The target is a DUF5063 domain-containing protein from unclassified Bacteroidota, possibly a single domain of it. The binding site spans helices, strands and loops, mixing charged side chains with aromatic and aliphatic ones. The binder is a nanobody, numbered sequentially rather than by an antibody scheme. All structures and effects on binding here are computed, not measured.

Target sequence: MENEQITQSKNVIDFFALVSEFCIYTNEVGNYSLNHILNFYQRILPMIYIKATFLPELNQEDVFAQTFMSDENFEEIMNEIRKKTNDVDFYYALENTLENEPGMVYSFAYDVALIYRYSKDFLNLFQQNLTTSKLSAIEYAKSTFISNWGKVLLRLQRNIHDNLYRTNLN

Starting nanobody: QVQLVESGGGLVQAGGSLRLSCAASGFTFRLALMAWYRQAPGKEREWVAAIDSSGSTTKYADSVKGRFTISRDNAKNTVYLQMNSLKPEDTAVYYCYVYWENDYWGQGTQVTVSA

In silico complex, binder last:
């Protein structure tokens, strides 16, 4: 298929819009209560996951390793989220469901900040005024979805579900 | 390249103390969750303690709470596990762990607590 048709396809545009909304919200996360944050993420993260499954695997050279998002910005986002999660920030999950492995301890705030960084790096590359940059962004998003943030999103989603829908333990 | 190197293990009598260290490199240490895990012979690896990036929040497994203290020094890229009131049940290989986009483990350091 023609490269411009790929970058303008409905699935790619929908993925871009969802990721943009997630980043805008997360950049202002300090303005919201934990409950508001959990409700927003429970809705937007599954939509991002679904659209990521439709992204094409492109044969783009050079899925770059450098990030556009600075460590300082990562830290700011992580710390704002941690202020909200406080004593429930650490959570337990399985890293691998295909092997008999023990569960691992993760940080909610870190994992959200990680998805935010992948999202910002995609957006910065996709919003450049070059078709080759947009194709590289799509390959970056898809390859890192497969190798990393797809599973991070799913364990976060399970933790969000448990926090929102567990019976209250006083 | 992420590297974690544990040290400070050894043989100690029950009731004694040890301090484990983990020197880290190859990632932005001040942003990372750090943890200690252990694996006793014939058992699965289990979580022991975790510390957030700033060092302000810690969490412990019930079996070590009150006896072990995790800490970090972001200037030295080092995480510590102070182990007090050691019991024979604490005998294990202790692993430093970092979550930095993926899971990374050190080689481990042996701790043996004799009766």
């Amino acid at each position: 298929m023609e490269n411009e048709q790929i970058t303008q396809s409905k699935n790619v545009i929908d993925f871009f819009a969802l990721v943009s909304e997630f980043c805008i919200y997360t950049n202002e996360v300090g303005n919201y209560s934990l409950n508001h944050i959990l409700n927003f993420y429970q809705r937007i993260l599954p939509m991002i996951y679904i659209k990521a499954t439709f992204l094409p695997e492109l044969n783009q050279e050079d899925v770059f390793a450098q990030t556009f998002m600075s460590d300082e910005n990562f830290e700011e986002i992580m710390n704002e989220i941690r202020k909200k999660t406080n004593d429930v920030d650490f959570y337990y999950a399985l890293e691998n469901t295909l092997e008999n492995e023990p569960g691992m301890v993760y940080s909610f705030a870190y994992d959200v900040a990680l998805i935010y960084r992948y999202s910002k790096d995609f957006l910065n590359l996709f919003q450049q005024n070059l078709t080759t940059s947009k194709l590289s962004a799509i390959e970056y998003a898809k390859s890192t979805f497969i190798s990393n943030w797809g599973k991070v999103l799913l364990r976060l989603q399970r933790n969000i579900h448990d926090n929102l829908y567990r019976t209250n333990l006083n | 390249q992420v590297q974690l190197v544990e040290s400070g293990g050894g043989l100690v009598q029950a009731g004694g103390s040890l301090r484990l260290s983990c020197a880290a490199s190859g990632f932005t240490f001040r942003l990372a969750l750090m943890a200690w895990y252990r694996q006793a012979p014939g058992k699965e690896r289990e979580w022991v303690a975790a510390i957030d990036s700033s060092g302000s929040t810690t969490k412990y497994a019930d079996s070590v709470k009150g006896r072990f203290t995790i800490s970090r020094d972001n200037a030295k890229n080092t995480v510590y596990l102070q182990m007090n009131s050691l019991k024979p049940e604490d005998t294990a290989v202790y692993y430093c762990y970092v979550y930095w986009e993926n899971d990374y483990w050190g080689q481990g350091t042996q701790v043996t607590v004799s009766a």

At the start, the binder's CDR1 lies on a target helix around Asp71 and Glu75, and its CDR2 covers Arg82 and Phe90. CDR3 reaches Tyr110 and its neighbours, while the framework meets the strand at Met104 and Val105. Substitutions are always in the binder, and residues named in three-letter form are the target's unless assigned to the binder. Each step starts from the best design so far and is compared with it.

Step 1 is A32N+D52S+D103N. Position 32 has no steady contact, the aspartate at 52 pairs with Arg82 and touches Phe90, and the one at 103 sits beside the like-charged Glu95. In this model, the binder appears about as good as before, and the starting design stays. The asparagine at 103 hydrogen-bonds to Tyr106 and touches Met104, while the one at 32 grazes Tyr110. Relief of the repulsion may be offset by losing the Arg82 salt bridge.

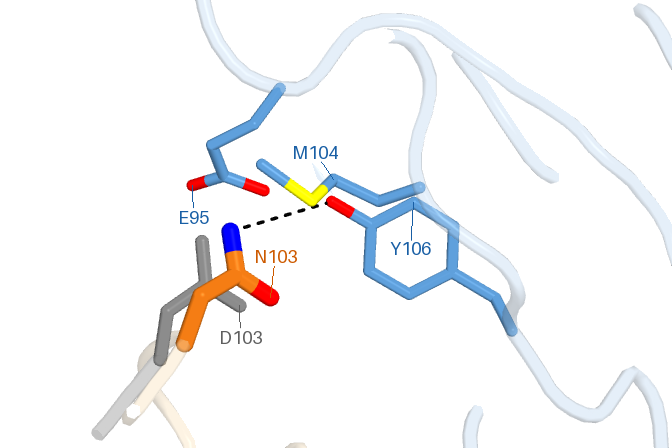
D103N with target Glu95, Met104 and Tyr106; close-ups show the old side chain in gray, the new one in orange and target residues in blue. Each close-up shows one of several predicted models, with close polar atoms joined by dashes; some don't hold up in repeat predictions, and the text doesn't count them.

Step 2 is L31H+S53L+E101Y. The leucine rests on Asp71, Phe74 and Glu75, and the serine hydrogen-bonds to Arg82. The glutamate pairs with Arg117, touches Leu114 and hydrogen-bonds to Tyr110, Tyr118 and Asn148. The model expects binding to fall sharply. It cannot place the variant reliably, so no contacts explain the result.

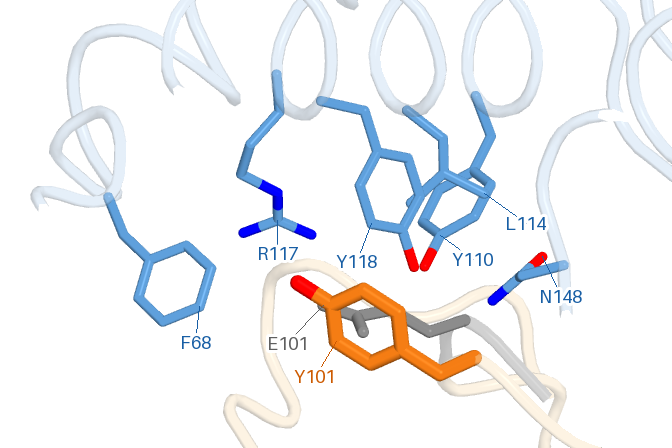
E101Y with target Phe68, Tyr110, Leu114, Arg117, Tyr118 and Asn148.

Step 3 is L33A+Y97F+E101I. Besides that same glutamate, it replaces a leucine lying against Phe90, Tyr106 and Ser107, and a tyrosine on Met104. The model would expect greatly diminished binding. The pose is again uncertain, though less nonpolar bulk at 33 and a lost charge at 101 are both plausible costs.

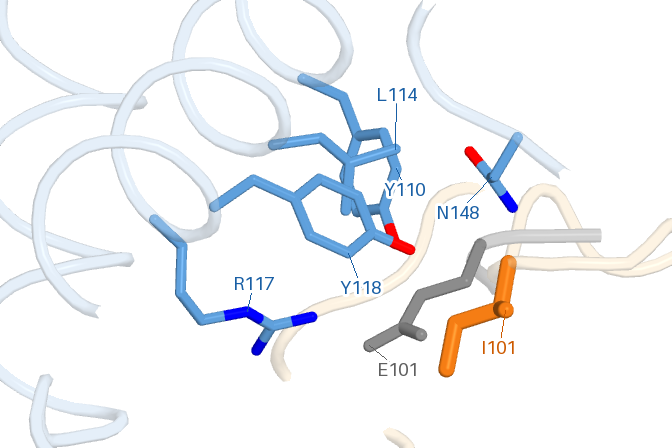
E101I, laid onto the earlier design's pose, with target Tyr110, Leu114, Arg117, Tyr118 and Asn148.

Step 4 is S53A+K59Q+W100V. The serine hydrogen-bonds to Arg82, the lysine lies along Phe90, and the tryptophan rests on Tyr110. The target is predicted to be bound better, and this becomes the best design so far. The glutamine keeps Phe90 and adds a hydrogen bond to Tyr92, which binder Trp47 now touches too. The alanine and valine make only light contact, so the gain may lie around Tyr92, although no substitution is tested alone.

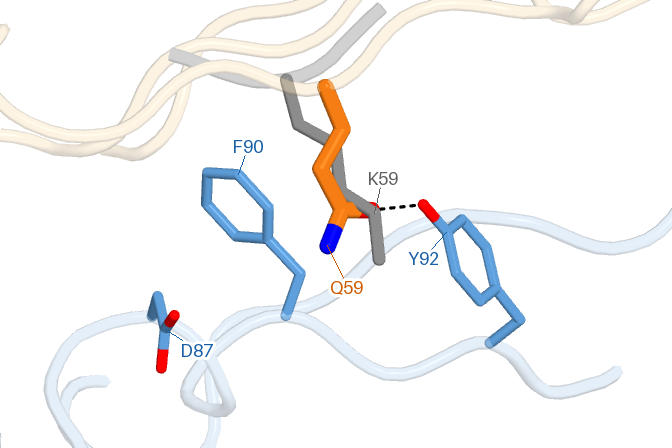
K59Q with target Asp87, Phe90 and Tyr92.

Step 5 is T28I+L31I+A53S. The threonine hydrogen-bonds to Asp71, the leucine covers Asp71, Phe74, Glu75 and Met78, and the alanine brushes Met78 and Arg82. This combination weakens predicted binding. The isoleucine at 28 touches Asp71 but cannot hydrogen-bond through its side chain, and the one at 31 trades Asp71 for Tyr110. The serine makes no bond to Arg82, and binder Arg30 loses a salt bridge to Glu72. A looser hold on the acidic helix is a likely cause.

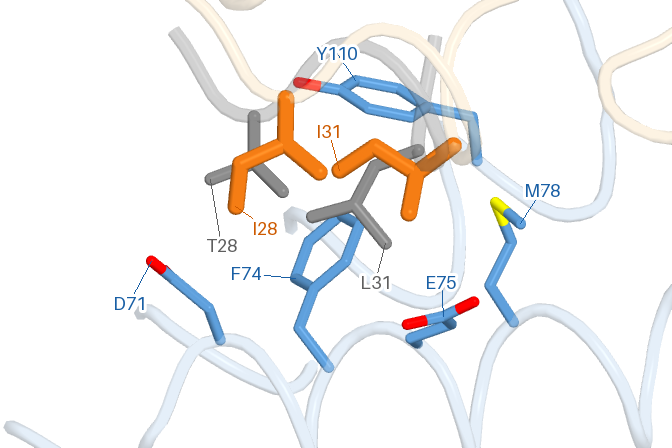
L31I and T28I with target Asp71, Phe74, Glu75, Met78 and Tyr110.

Step 6 is A53S+V100N+D103N. The alanine is close to Met78 and Arg82, the valine skims Tyr110, and the aspartate still faces Glu95. Binding is expected to increase, and all three substitutions are carried forward. The serine now hydrogen-bonds to Arg82, position 100 stays in light contact, and the asparagine at 103 hydrogen-bonds to Glu95 and Tyr106. Binder Tyr99 also gains a bond to Asp111. Turning repulsion into hydrogen bonding probably helps, and unlike in step 1, the Arg82 salt bridge is kept.

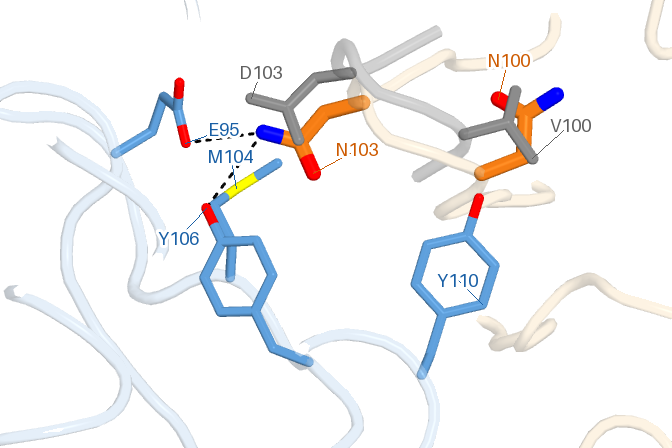
D103N and V100N with target Glu95, Met104, Tyr106 and Tyr110.

Step 7 is T28E+A35I+N103H. The threonine bonds to Asp71, the alanine grazes Val105, and the asparagine bonds to Glu95 and Tyr106. In this model, the variant appears far worse at binding. The isoleucine meets Val105, but binder Leu33 loses Val105 and Ser107. The glutamate puts negative charge beside Asp71, and the histidine touches Glu95 without the asparagine's hydrogen bonds. Both acidic sites seem to get a poorer partner.

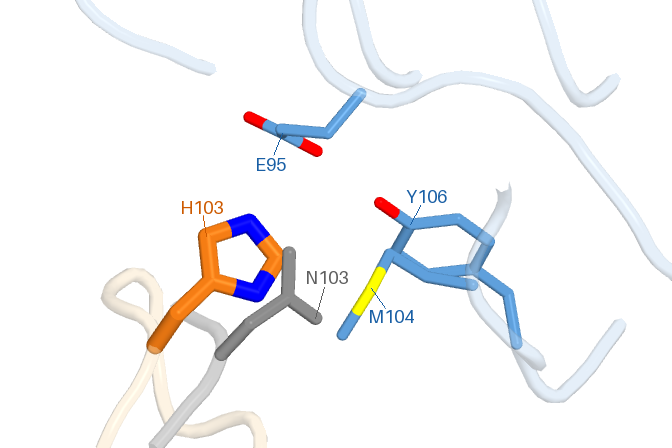
N103H with target Glu95, Met104 and Tyr106.

Step 8 is L31N+D52S+T57F. The leucine sits on Asp71, Phe74 and Glu75, the aspartate pairs with Arg82, and the threonine touches Phe90. The model expects binding to drop steeply. The phenylalanine extends to Asn86 and Asp87, but the asparagine hardly engages the helix, and the serine touches Arg82 with no charge to offer. Lost packing at 31 and an unreplaced salt bridge may both contribute.

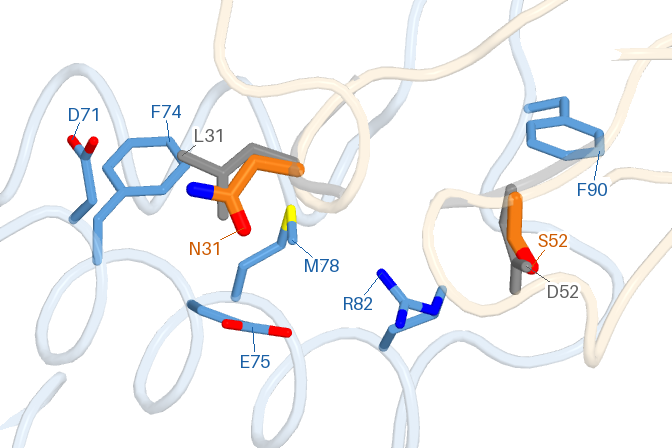
L31N and D52S with target Asp71, Phe74, Glu75, Met78, Arg82 and Phe90.

Step 9 is S53W+Y99W+E101F. The serine bonds to Arg82, the tyrosine lies against Tyr106 and Tyr110 while bonding to Asp111 and Arg155, and the glutamate engages Arg117, Tyr118 and Asn148. The model would expect much weaker binding. No dependable pose emerges, so it is only an inference that large rings suit these polar contacts poorly.

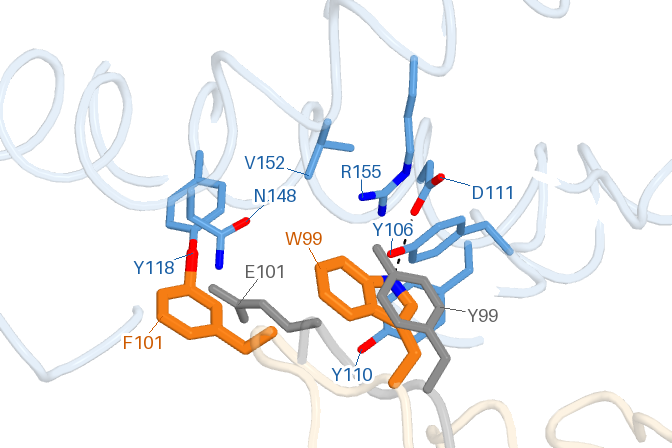
Y99W and E101F with target Tyr106, Tyr110, Asp111, Tyr118, Asn148, Val152 and Arg155.

Step 10 is L31N+S53E+Y97W. The leucine rests on the acidic helix, the serine bonds to Arg82, and the tyrosine covers Met104 and Val105, hydrogen-bonding to the latter's backbone. The target is predicted to be bound far less well. The asparagine bonds to Asp71 and Tyr110, and the glutamate pairs with Arg82. However, the tryptophan gives up Val105, as does binder Leu33, and binder Thr28 and Tyr37 lose bonds to Asp71 and Gly103. The new polar contacts apparently cannot compensate.

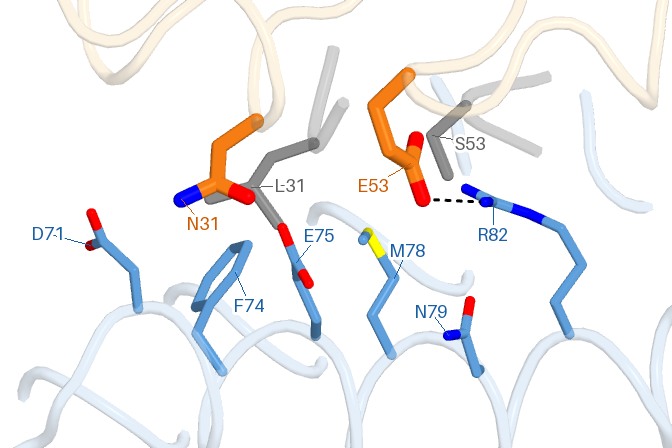
L31N and S53E with target Asp71, Phe74, Glu75, Met78, Asn79 and Arg82.

Step 11 is R30N+A50M+S54K. The arginine pairs with Glu72 and Glu75, the alanine sits against Phe90 and Val105, and the serine skims Arg82. These substitutions greatly weaken predicted binding. The methionine additionally reaches Tyr92, but the asparagine forms no salt bridge, and the lysine only brushes Glu75 and Asn79. Losing the charge pairing at 30 is a likely cost.

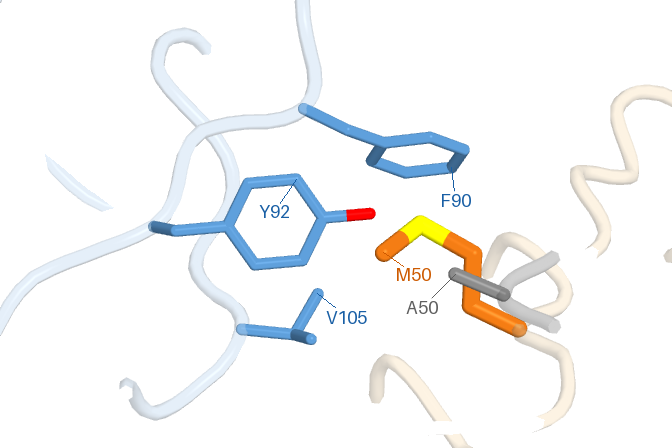
A50M with target Phe90, Tyr92 and Val105.

Step 12 is S54Y+Y97D+N100R. The serine and asparagine lightly touch Arg82 and Tyr110 respectively, while the tyrosine holds Met104 and Val105. Binding is expected to decrease greatly. The new tyrosine bonds to Glu75 and the arginine adds little, while the aspartate scarcely reaches Met104. Binder Leu31 also loses Phe74, and binder Leu33 loses Val105. A short, charged side chain at 97 probably leaves the nonpolar strand poorly covered.

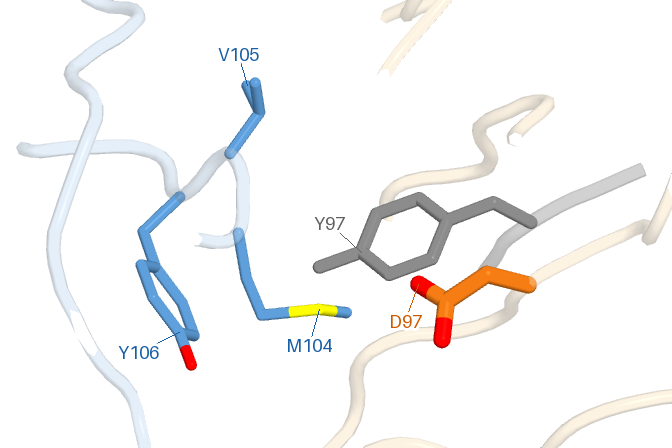
Y97D with target Met104, Val105 and Tyr106.

Step 13 is R30K+Y97F+N103D. The arginine pairs with Glu72 and Glu75, the tyrosine bonds to the Val105 backbone, and the asparagine bonds to Glu95 and Tyr106. In this model, the binder appears much worse. The lysine keeps only Glu75, the phenylalanine keeps only Met104, and the aspartate brings back the repulsion with Glu95. Each change is chemically modest, but each removes a polar contact, and the costs may add up.

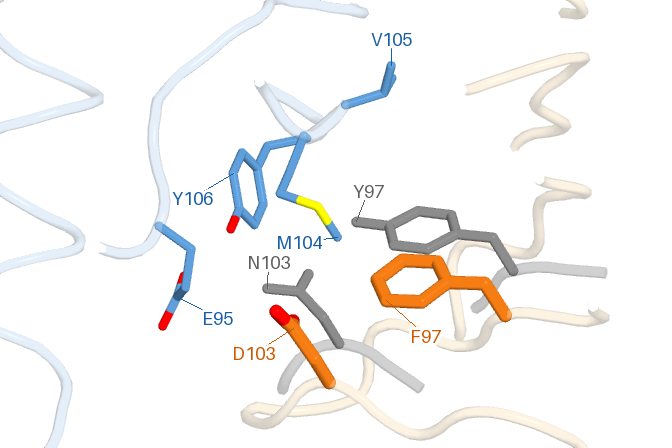
N103D and Y97F with target Glu95, Met104, Val105 and Tyr106.

Step 14 is L31G+I51L+E101M. The leucine lies on Asp71, Phe74 and Glu75, the isoleucine grazes Phe90, and the glutamate engages Arg117, Tyr118 and Asn148. The model expects a large fall in binding and cannot settle on a pose. Removing the side chain at 31 and the charge at 101 could loosen CDR1 and CDR3 together.

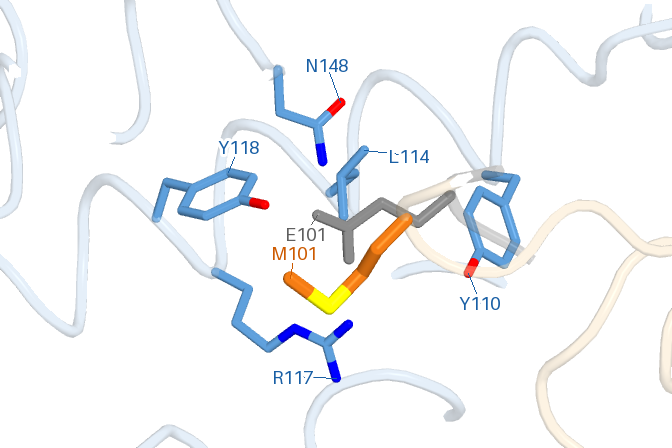
E101M with target Tyr110, Leu114, Arg117, Tyr118 and Asn148.

Step 15 is L31W+S53A+S54G. The leucine occupies the same helix patch, the serine at 53 bonds to Arg82, and the one at 54 skims it. The model would expect strongly diminished binding. The tryptophan adds Met78 and a bond to Glu75, but binder Thr28 loses its bond to Asp71 and binder Arg30 its pairing with Glu72. The bulky ring may displace CDR1. The Arg82 hydrogen bond also goes, though step 4 tolerates that loss.

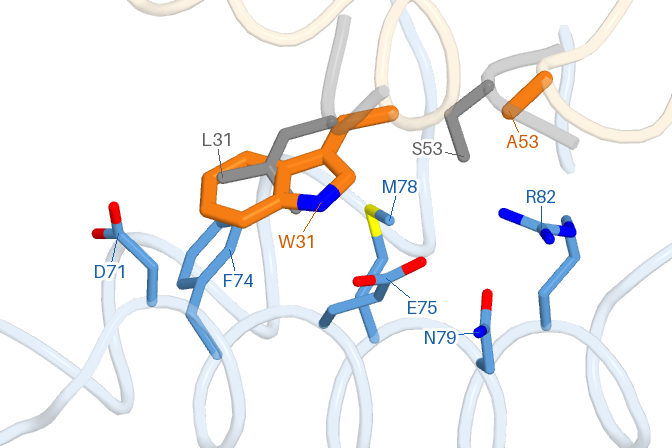
L31W and S53A with target Asp71, Phe74, Glu75, Met78, Asn79 and Arg82.

Step 16 is A50F+Y97E+N100H. The alanine meets Phe90 and Val105, the tyrosine holds Met104 and Val105, and the asparagine brushes Tyr110. The target is predicted to be bound less well. The histidine gains a bond to Tyr110, but the phenylalanine finds no new partner and the glutamate keeps only Met104. Binder Leu33 loses Phe90 and Val105, and binder Tyr37 its bond to Val105, suggesting a poorer fit against the strands.

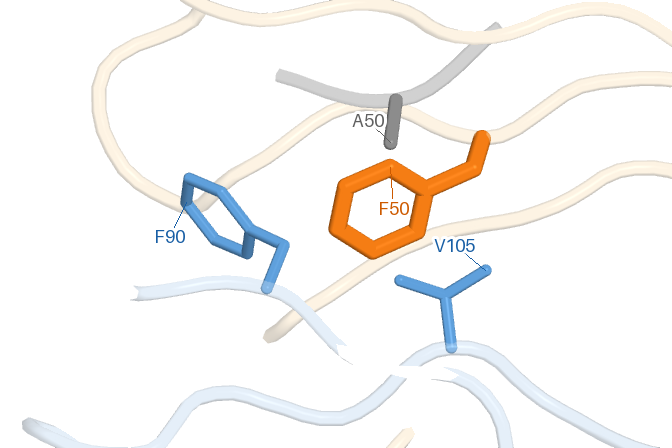
A50F with target Phe90 and Val105.

Step 17 is D52S+S54D+T57I. The aspartate pairs with Arg82, the serine skims it, and the threonine touches Phe90. This combination strengthens predicted binding and is kept. The serine at 52 stays against Arg82 and Phe90, the new aspartate takes over the salt bridge, and the isoleucine spreads across Arg82, Asn86 and Phe90. Unlike in steps 1 and 8, the charge is moved rather than removed, which, with the added packing, plausibly explains the gain.

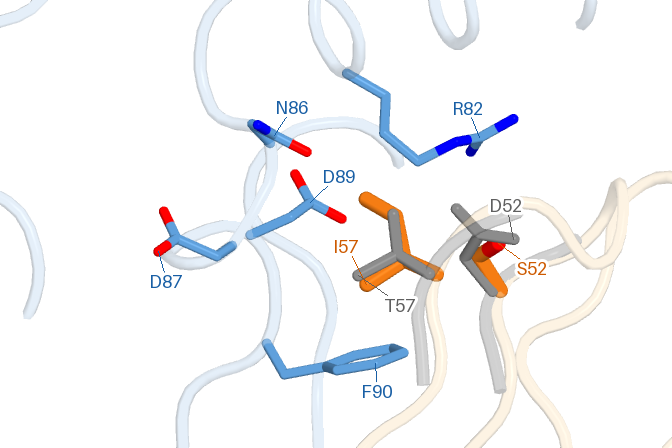
T57I and D52S with target Arg82, Asn86, Asp87, Asp89 and Phe90.

The design from step 17 is the best overall, with a confidently modelled interface and far better predicted binding than the start. It differs from the start by D52S+S54D+T57I+K59Q+W100N+D103N.

Final nanobody: QVQLVESGGGLVQAGGSLRLSCAASGFTFRLALMAWYRQAPGKEREWVAAISSDGSITQYADSVKGRFTISRDNAKNTVYLQMNSLKPEDTAVYYCYVYNENNYWGQGTQVTVSA

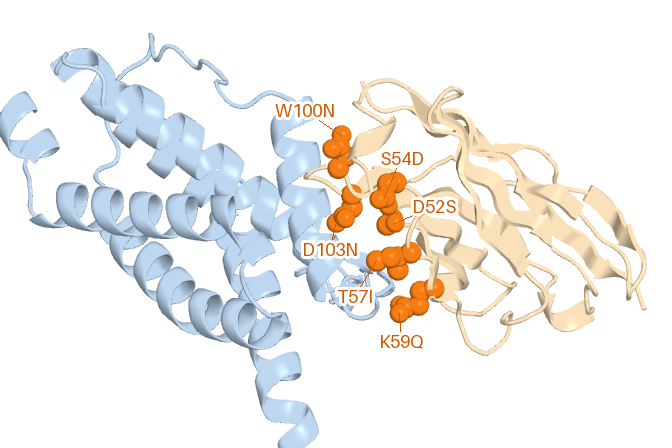
The whole final complex, with the target in pale blue, the binder in pale orange and side chains that differ from the start as orange spheres.

Because substitutions come in groups, the preferences at single positions remain inferences. On the acidic helix, the predictions favor a hydrogen-bond donor at binder position 28 for Asp71, arginine at 30 for Glu72 and Glu75, and leucine at 31 against Phe74. Around Arg82, they favor an acidic partner in CDR2, best seen as aspartate at 54 beside serines at 52 and 53. Phe90 is covered by leucine at 33, alanine at 50 and isoleucine at 57, while glutamine at 59 bonds to Tyr92.

In CDR3, the predictions favor tyrosine at 97, whose ring and hydroxyl suit Met104 and the Val105 backbone, and tyrosine at 99 for Asp111 and Arg155. They also favor glutamate at 101 near Arg117, Tyr118 and Asn148, and neutral asparagine at 103 for Glu95 and Tyr106. Position 100 does not appear to need a large ring. The changes to avoid, on these predictions, are acids beside Asp71 or Glu95, nonpolar or aromatic replacements at 101, extra bulk at 50, and swaps at 31 or 97, even conservative ones.